The binder covers a largely helical surface of the type III-A CRISPR-associated protein Csm2 from Sphaerotilaceae, where nonpolar side chains lie among lysines and arginines, and also reaches the target's N-terminal loop.

Target sequence: MATNPYSNQQRGPGGYQGGQRQGGFASRSDDRDDVATINLQSIVLGAKPAADLFSTQAERAAEEVSRASKEMNKSSQLRRFYDELVMWQEKVGTDDAKFTDCEPYIRMLKAKAAYAKGRKHVDANFRALFDHLIDQSTGAATLRQAKLFFEAFMAYYKIHRAQ

Starting design, a 90-residue minibinder: EPEYDEKMTPDDRMEFVEEVYEAFKNMSPSARKVFIRVMSMLPGVKMEAERVGNKLRLTITITDPDDPDDTDRYVFEFELDEEELEEFEQ

In silico complex, binder last:
């Protein structure tokens, strides 16, 4: 069991979980531009994925993520996350035992996404989407679906950011 | 390709540390050693873990890459049994 993570800190409240400020007025440029607005509810990995998971859902997610300012979510930045996910999916293949061996390293990609958001390489919508895919990657099959979704997402993203 | 790159605000640092803590807390001892190494490669991030009695102490230090004096330190402690502590130390 863990102790209070913020003892001896200059920042953050004790009892960290759930203590974040709630925004009363939402303005993407003025107040809370780091708050995710993307709709993730229909993006569901599992035994019976929706027929449009790798098409309509991937395109909608790509359009929503493409709305960030042009300096964020550059294709090169998003591709780094895609390439890491592909690497792990290839190591795991169809083998759930290999998924178990790789799972900690797959989950640490979420920390890398949080870092990238903090450095403004990616926005809150991309981070939320990526976290959502990793959270649902609970075995070899869902990891493969996460990779296929991200692959379709990247293809649509290129279209939405091509001008 | 030029990257847009900004100093993490206090809120950004907290969000990152929250994710690191949640990931670390759920890892086996061997995975934790790899995690520490990987996270410490990020610019301005240092992670350390050490045994203190029957606890594992995780320290996360976040520094502005352009200002070494702009540094925040976060400390977590995990109560582990002896087998877990020995595995981590290997």

All structures and binding outcomes here are a computer model's predictions, not measurements. Each variant is built on and compared with the best design so far, and its substitutions carry forward only if it ranks higher.

## Variant 1

E3K+E15L+F76W ranks lower than the starting design. In the binder's first helix, E15 forms salt bridges with target K117 and R127, which leucine cannot make. W76 only grazes target P5, where F76 rests, and position 3 has no steady contact either way. The lost charge pairs are the likeliest cause.

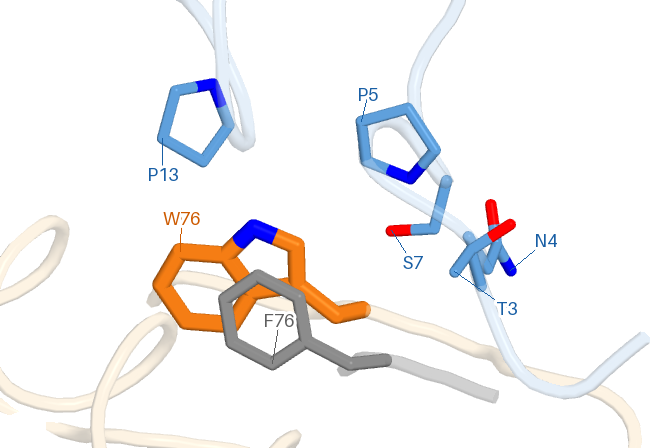
F76W near target T3, N4 and P5, with the old side chain gray, the new one orange and target residues blue. These views use one predicted model apiece and draw its polar contacts as dashes; the text follows the consensus of the predictions, so the two can differ.

## Variant 2

Y4R+Y21I+E77N scores about level with the start. The binder gives up Y4's contacts with target E71 and K120, Y21's with target A2, and E77's backbone hydrogen bonding to target T3. These contacts with the target's loops therefore appear dispensable.

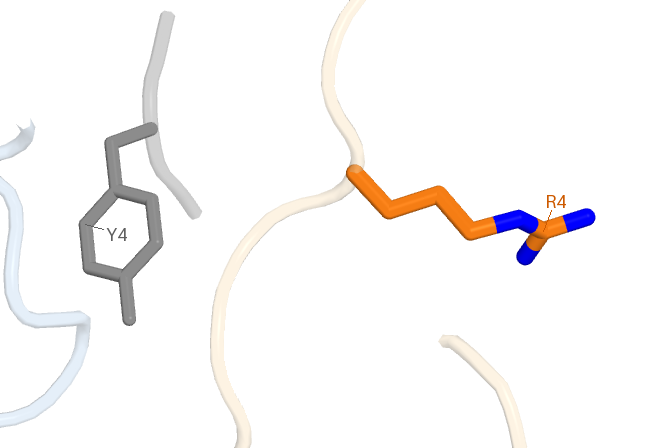
Y4R, with the old binder laid onto the new pose and no target residue close enough to draw.

## Variant 3

With Y4E+E6K+R73V, the prediction is essentially unchanged. Binder position 4 again releases target E71 and K120, while K6 gains a salt bridge to E71 and retains a backbone hydrogen bond to target R119. V73 drops only glancing contacts. The gain and losses may cancel, or each may matter little.

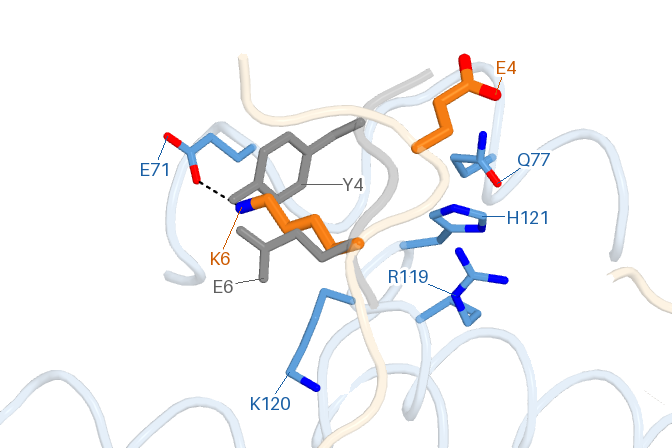
E6K and Y4E near target E71, R119 and K120, with the old binder laid onto the new pose.

## Variant 4

D5K+D12T+E15D comes out behind the start in the prediction. Binder position 5 trades a salt bridge with target R119 for one with E71. T12 loses the bridge to target K120, and the shorter D15 reaches target R127 but no longer K117. Reduced pairing with this basic patch plausibly explains the decline.

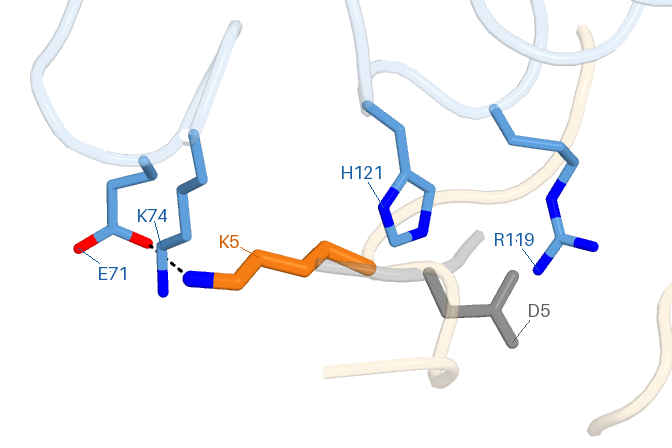
D5K near target E71, K74, R119 and H121.

## Variant 5

E6K+A23L+F24I is more likely to bind, by the model, and becomes the best design so far. Where A23 has no steady contact, the longer leucine reaches from the first helix to target R107 and A111. K6 stays against target R119 and K120, and position 24 remains off the interface. Since E6K also appears in the neutral variant 3, the added leucine packing is a reasonable explanation, though it is not tested alone.

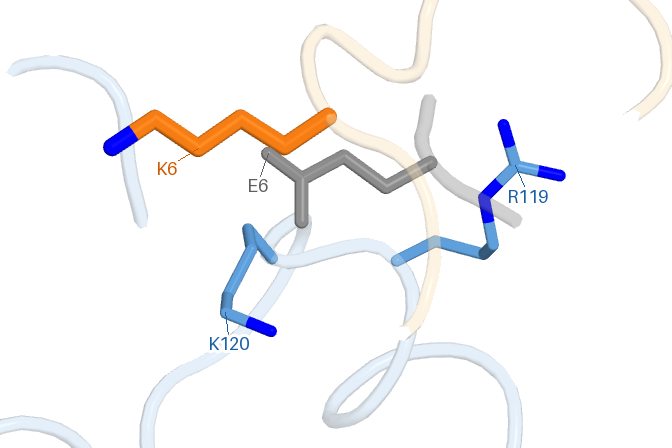
E6K beside target R119 and K120.

## Variant 6

E22I+M39W+D72E scores far below variant 5, and the model cannot place the binder reliably. Of the replaced residues, only M39, in the second helix, has a steady contact, with target A111. Tryptophan may be too bulky there, but there are no dependable new contacts to confirm it.

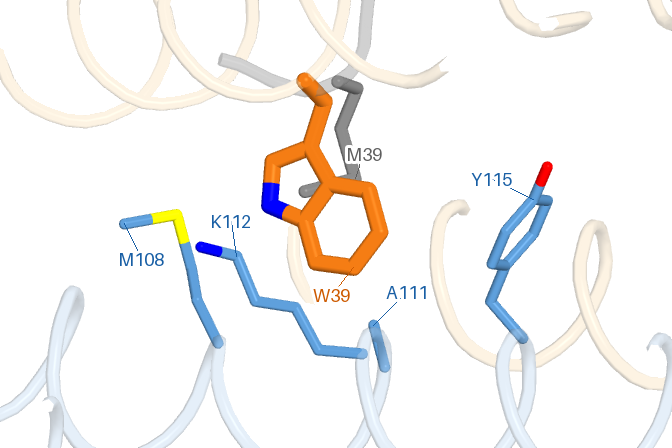
M39W with target M108, A111, K112 and Y115.

## Variant 7

E3L+D5M+E77K ranks alongside variant 5. In the binder's opening loop, M5 settles against target E71 and H121, while L3 loses faint contacts with target Q77 and R80. Position 77 is unengaged with either charge. The extra loop packing brings no evident net benefit.

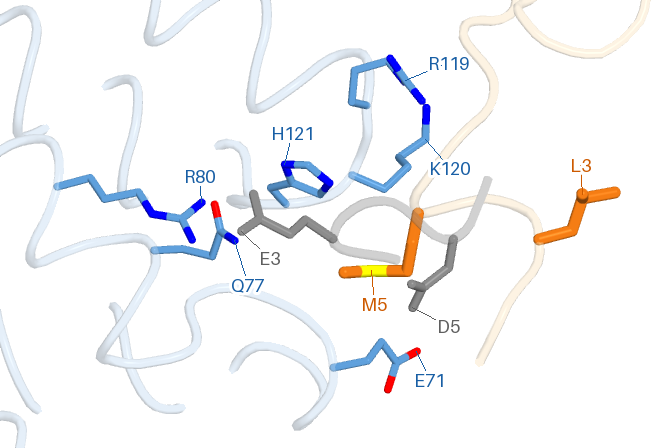
D5M and E3L near target E71, Q77, R80 and H121.

## Variant 8

D5H+E15K+F35M is less likely to bind than variant 5, by the model. Reversing the charge at binder position 15 removes the salt bridges to target K117 and R127. M35 keeps target M108 but loses A111, and H5 only brushes target R119. As in variants 1 and 4, the loss of E15 is the probable cost.

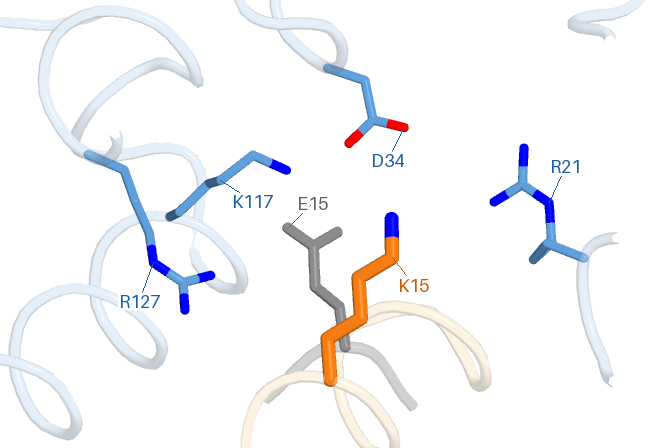
E15K among target R21, D34, K117 and R127.

## Variant 9

V17E+E19D+V45S falls far behind in the prediction, and the binder adopts a different pose. Its E19 bridges target K110 and R127, whereas the shorter D19 merely lies against target A111. S45 exchanges valine's contact with target Y115 for a hydrogen bond to K112. Position 17 has no steady target contact, although a charge there might disturb the binder's fold. Any of these could contribute.

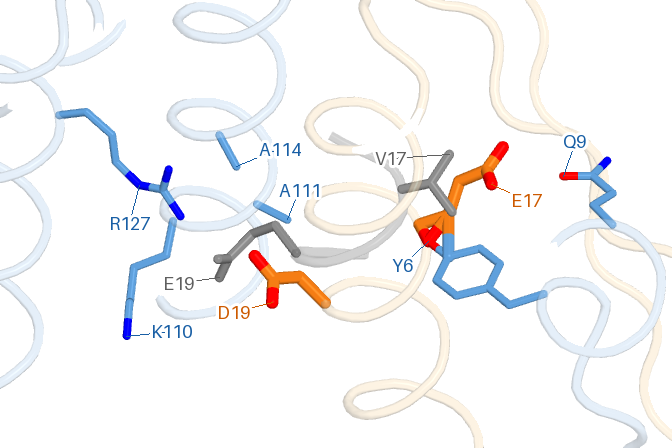
E19D and V17E near target K110, A111, A114 and R127.

## Variant 10

M8K+E19Q+V20I ranks far lower than variant 5. Binder M8 nestles against target Y115, G118 and R119, and lysine holds none of them. Q19 still lies along target K110 and A114 but, being neutral, forms no salt bridges. I20 loses only a light touch on target A111, so the changes at positions 8 and 19 seem the more costly.

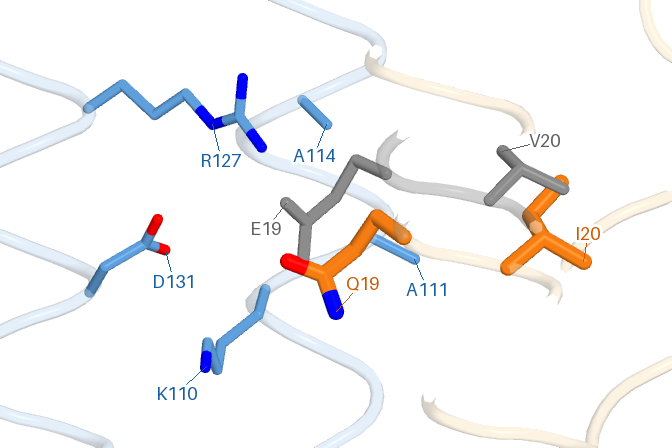
E19Q and V20I near target K110, A111, A114 and R127.

## Variant 11

L42I+V75Y+F76M scores far below the best design so far. I42 meets target Y115 as leucine does, but neighboring binder P43 stops packing against that ring. Y75 and M76 only skim target P5 and Y6. A β-branched residue may distort the loop beside Y115, although the contacts do not explain so large a drop.

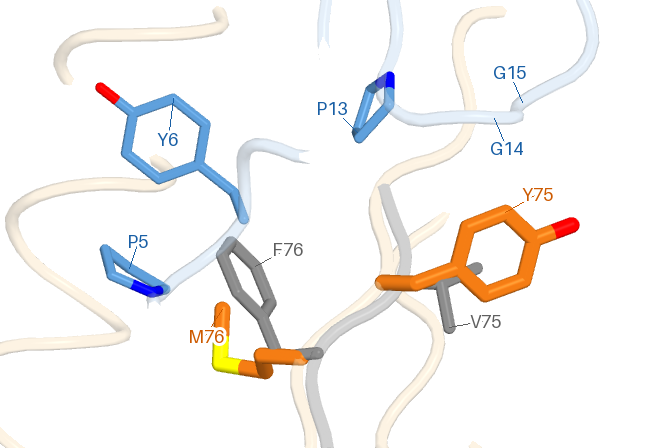
V75Y and F76M near target P5 and Y6, with the old binder laid onto the new pose.

## Variant 12

M14I+E18D+A31M comes out about even with variant 5. I14 keeps target Y6 and adds R21, M31 extends from target P104 to Y105 and M108, and position 18 stays marginal. Touching more of the target does not necessarily improve the prediction.

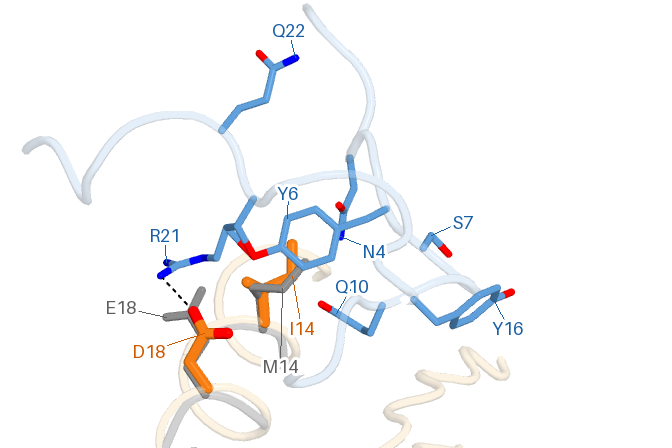
M14I and E18D near target Y6, Y16 and R21.

## Variant 13

D5Y+A31G+F35A ranks higher than variant 5 and becomes the best design so far. Y5 lies against target R119, which D5 only grazes in variant 5. In the second helix, G31 largely withdraws from target P104, and A35 keeps target M108 while losing A111. As the pose shifts, binder L23 gains target M108 and binder V34 gains target P104. Smaller side chains may let the helices settle better, and tyrosine suits an arginine partner, but the effects cannot be separated.

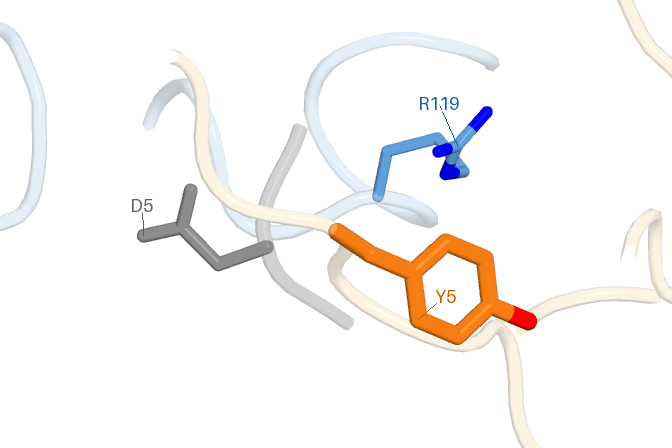
D5Y beside target R119, with the old binder laid onto the new pose.

## Variant 14

V34I+I36V+L56M scores about the same as variant 13. I34 covers target P104 and Y105 just as valine does, and binder positions 36 and 56 remain off the interface. These conservative nonpolar exchanges appear to be tolerated.

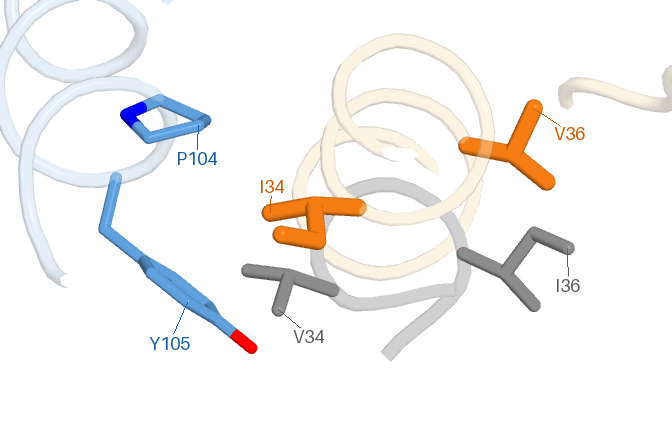
V34I and I36V with target P104 and Y105.

## Variant 15

V34I+R37E+Y74F is about as likely to bind as variant 13, by the model. I34 again preserves valine's contacts, E37 loses arginine's hydrogen bond to target Y105, and F74 meets target Q9 in place of a faint contact with Y6. That hydrogen bond seems to be optional.

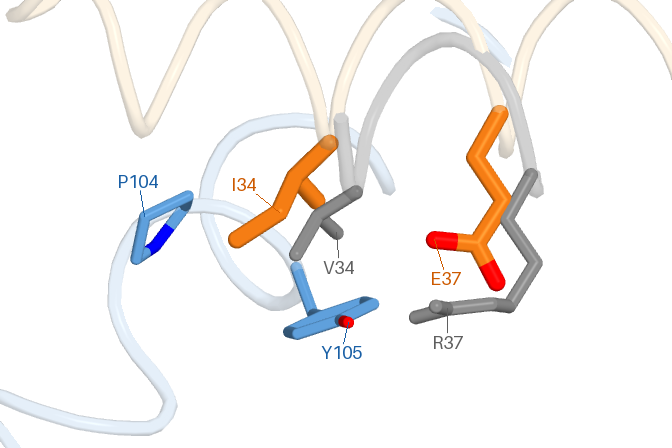
V34I and R37E with target P104 and Y105.

## Variant 16

M8S+F16Y+Y21M ranks far lower than variant 13, with no trustworthy arrangement of the complex. Serine is probably too small to replace M8 against target Y115, G118 and R119, and tyrosine adds a hydroxyl where F16 meets target A114 and Y115. Binder Y21 contacts target A2 and P5, but its replacement is tolerated in variant 2, so suspicion falls mainly on positions 8 and 16.

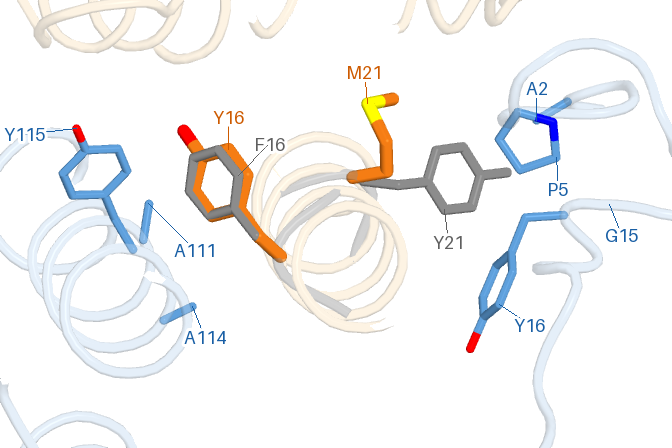
F16Y and Y21M near target A2, P5, A114 and Y115, with the variant laid onto the earlier design's pose.

## Variant 17

M8W+E19Y+L23Q comes out far behind variant 13 in the prediction. W8 keeps methionine's partners and adds a hydrogen bond to the backbone of target G118. However, Y19 forfeits the salt bridges to target K110 and R127, and Q23 only brushes K110, where leucine spans target R107, M108, K110 and A111. Losing both charge pairing and nonpolar packing along the first helix is the likely cause.

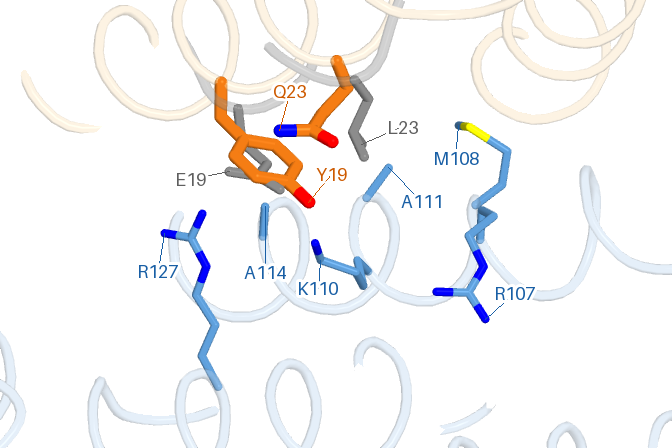
E19Y and L23Q near target R107, M108, K110, A111 and R127.

## What the target favors

The best design overall is variant 13, which carries D5Y+E6K+A23L+F24I+A31G+F35A. It ranks far higher than the start, and its interface is predicted with confidence.

Final sequence: EPEYYKKMTPDDRMEFVEEVYELIKNMSPSGRKVAIRVMSMLPGVKMEAERVGNKLRLTITITDPDDPDDTDRYVFEFELDEEELEEFEQ

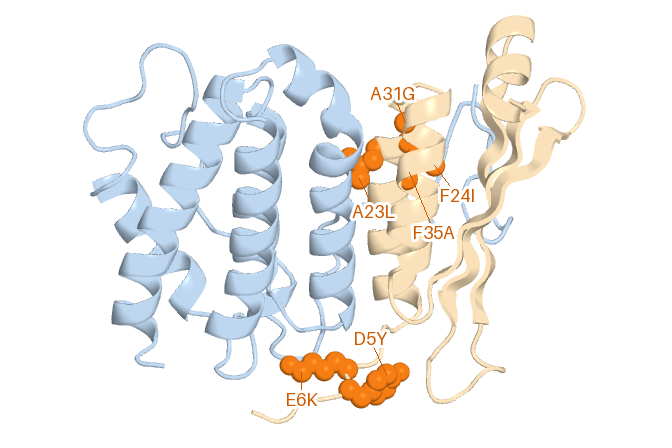
The final complex, with the target pale blue, the binder pale orange and side chains that differ from the start as orange spheres.

Because the substitutions come in groups, the preferences of single positions are inferred. The predictions favor glutamate at binder positions 15 and 19, where it has the charge and reach to pair with target K110, K117 and R127. Every variant replacing either ranks lower, even with aspartate.

They also favor nonpolar cover beside those charges: binder L23 over target R107, M108 and A111, and binder M8, F16, L42, P43 and V45 around target Y115. In the second helix, the preferred combination has small residues at 31 and 35, with V34, V38 and M39 covering target P104, Y105 and M108. Binder Y5 and K6 lie against target R119 and K120, although positions 3 to 6 accept varied side chains.

The changes to avoid, by the model, are shortening, neutralizing or reversing the two glutamates and placing polar side chains at binder positions 8, 23 or 45. Added bulk at 16 or 39 and β-branching at 42 are also suspect, though each rests on a single variant.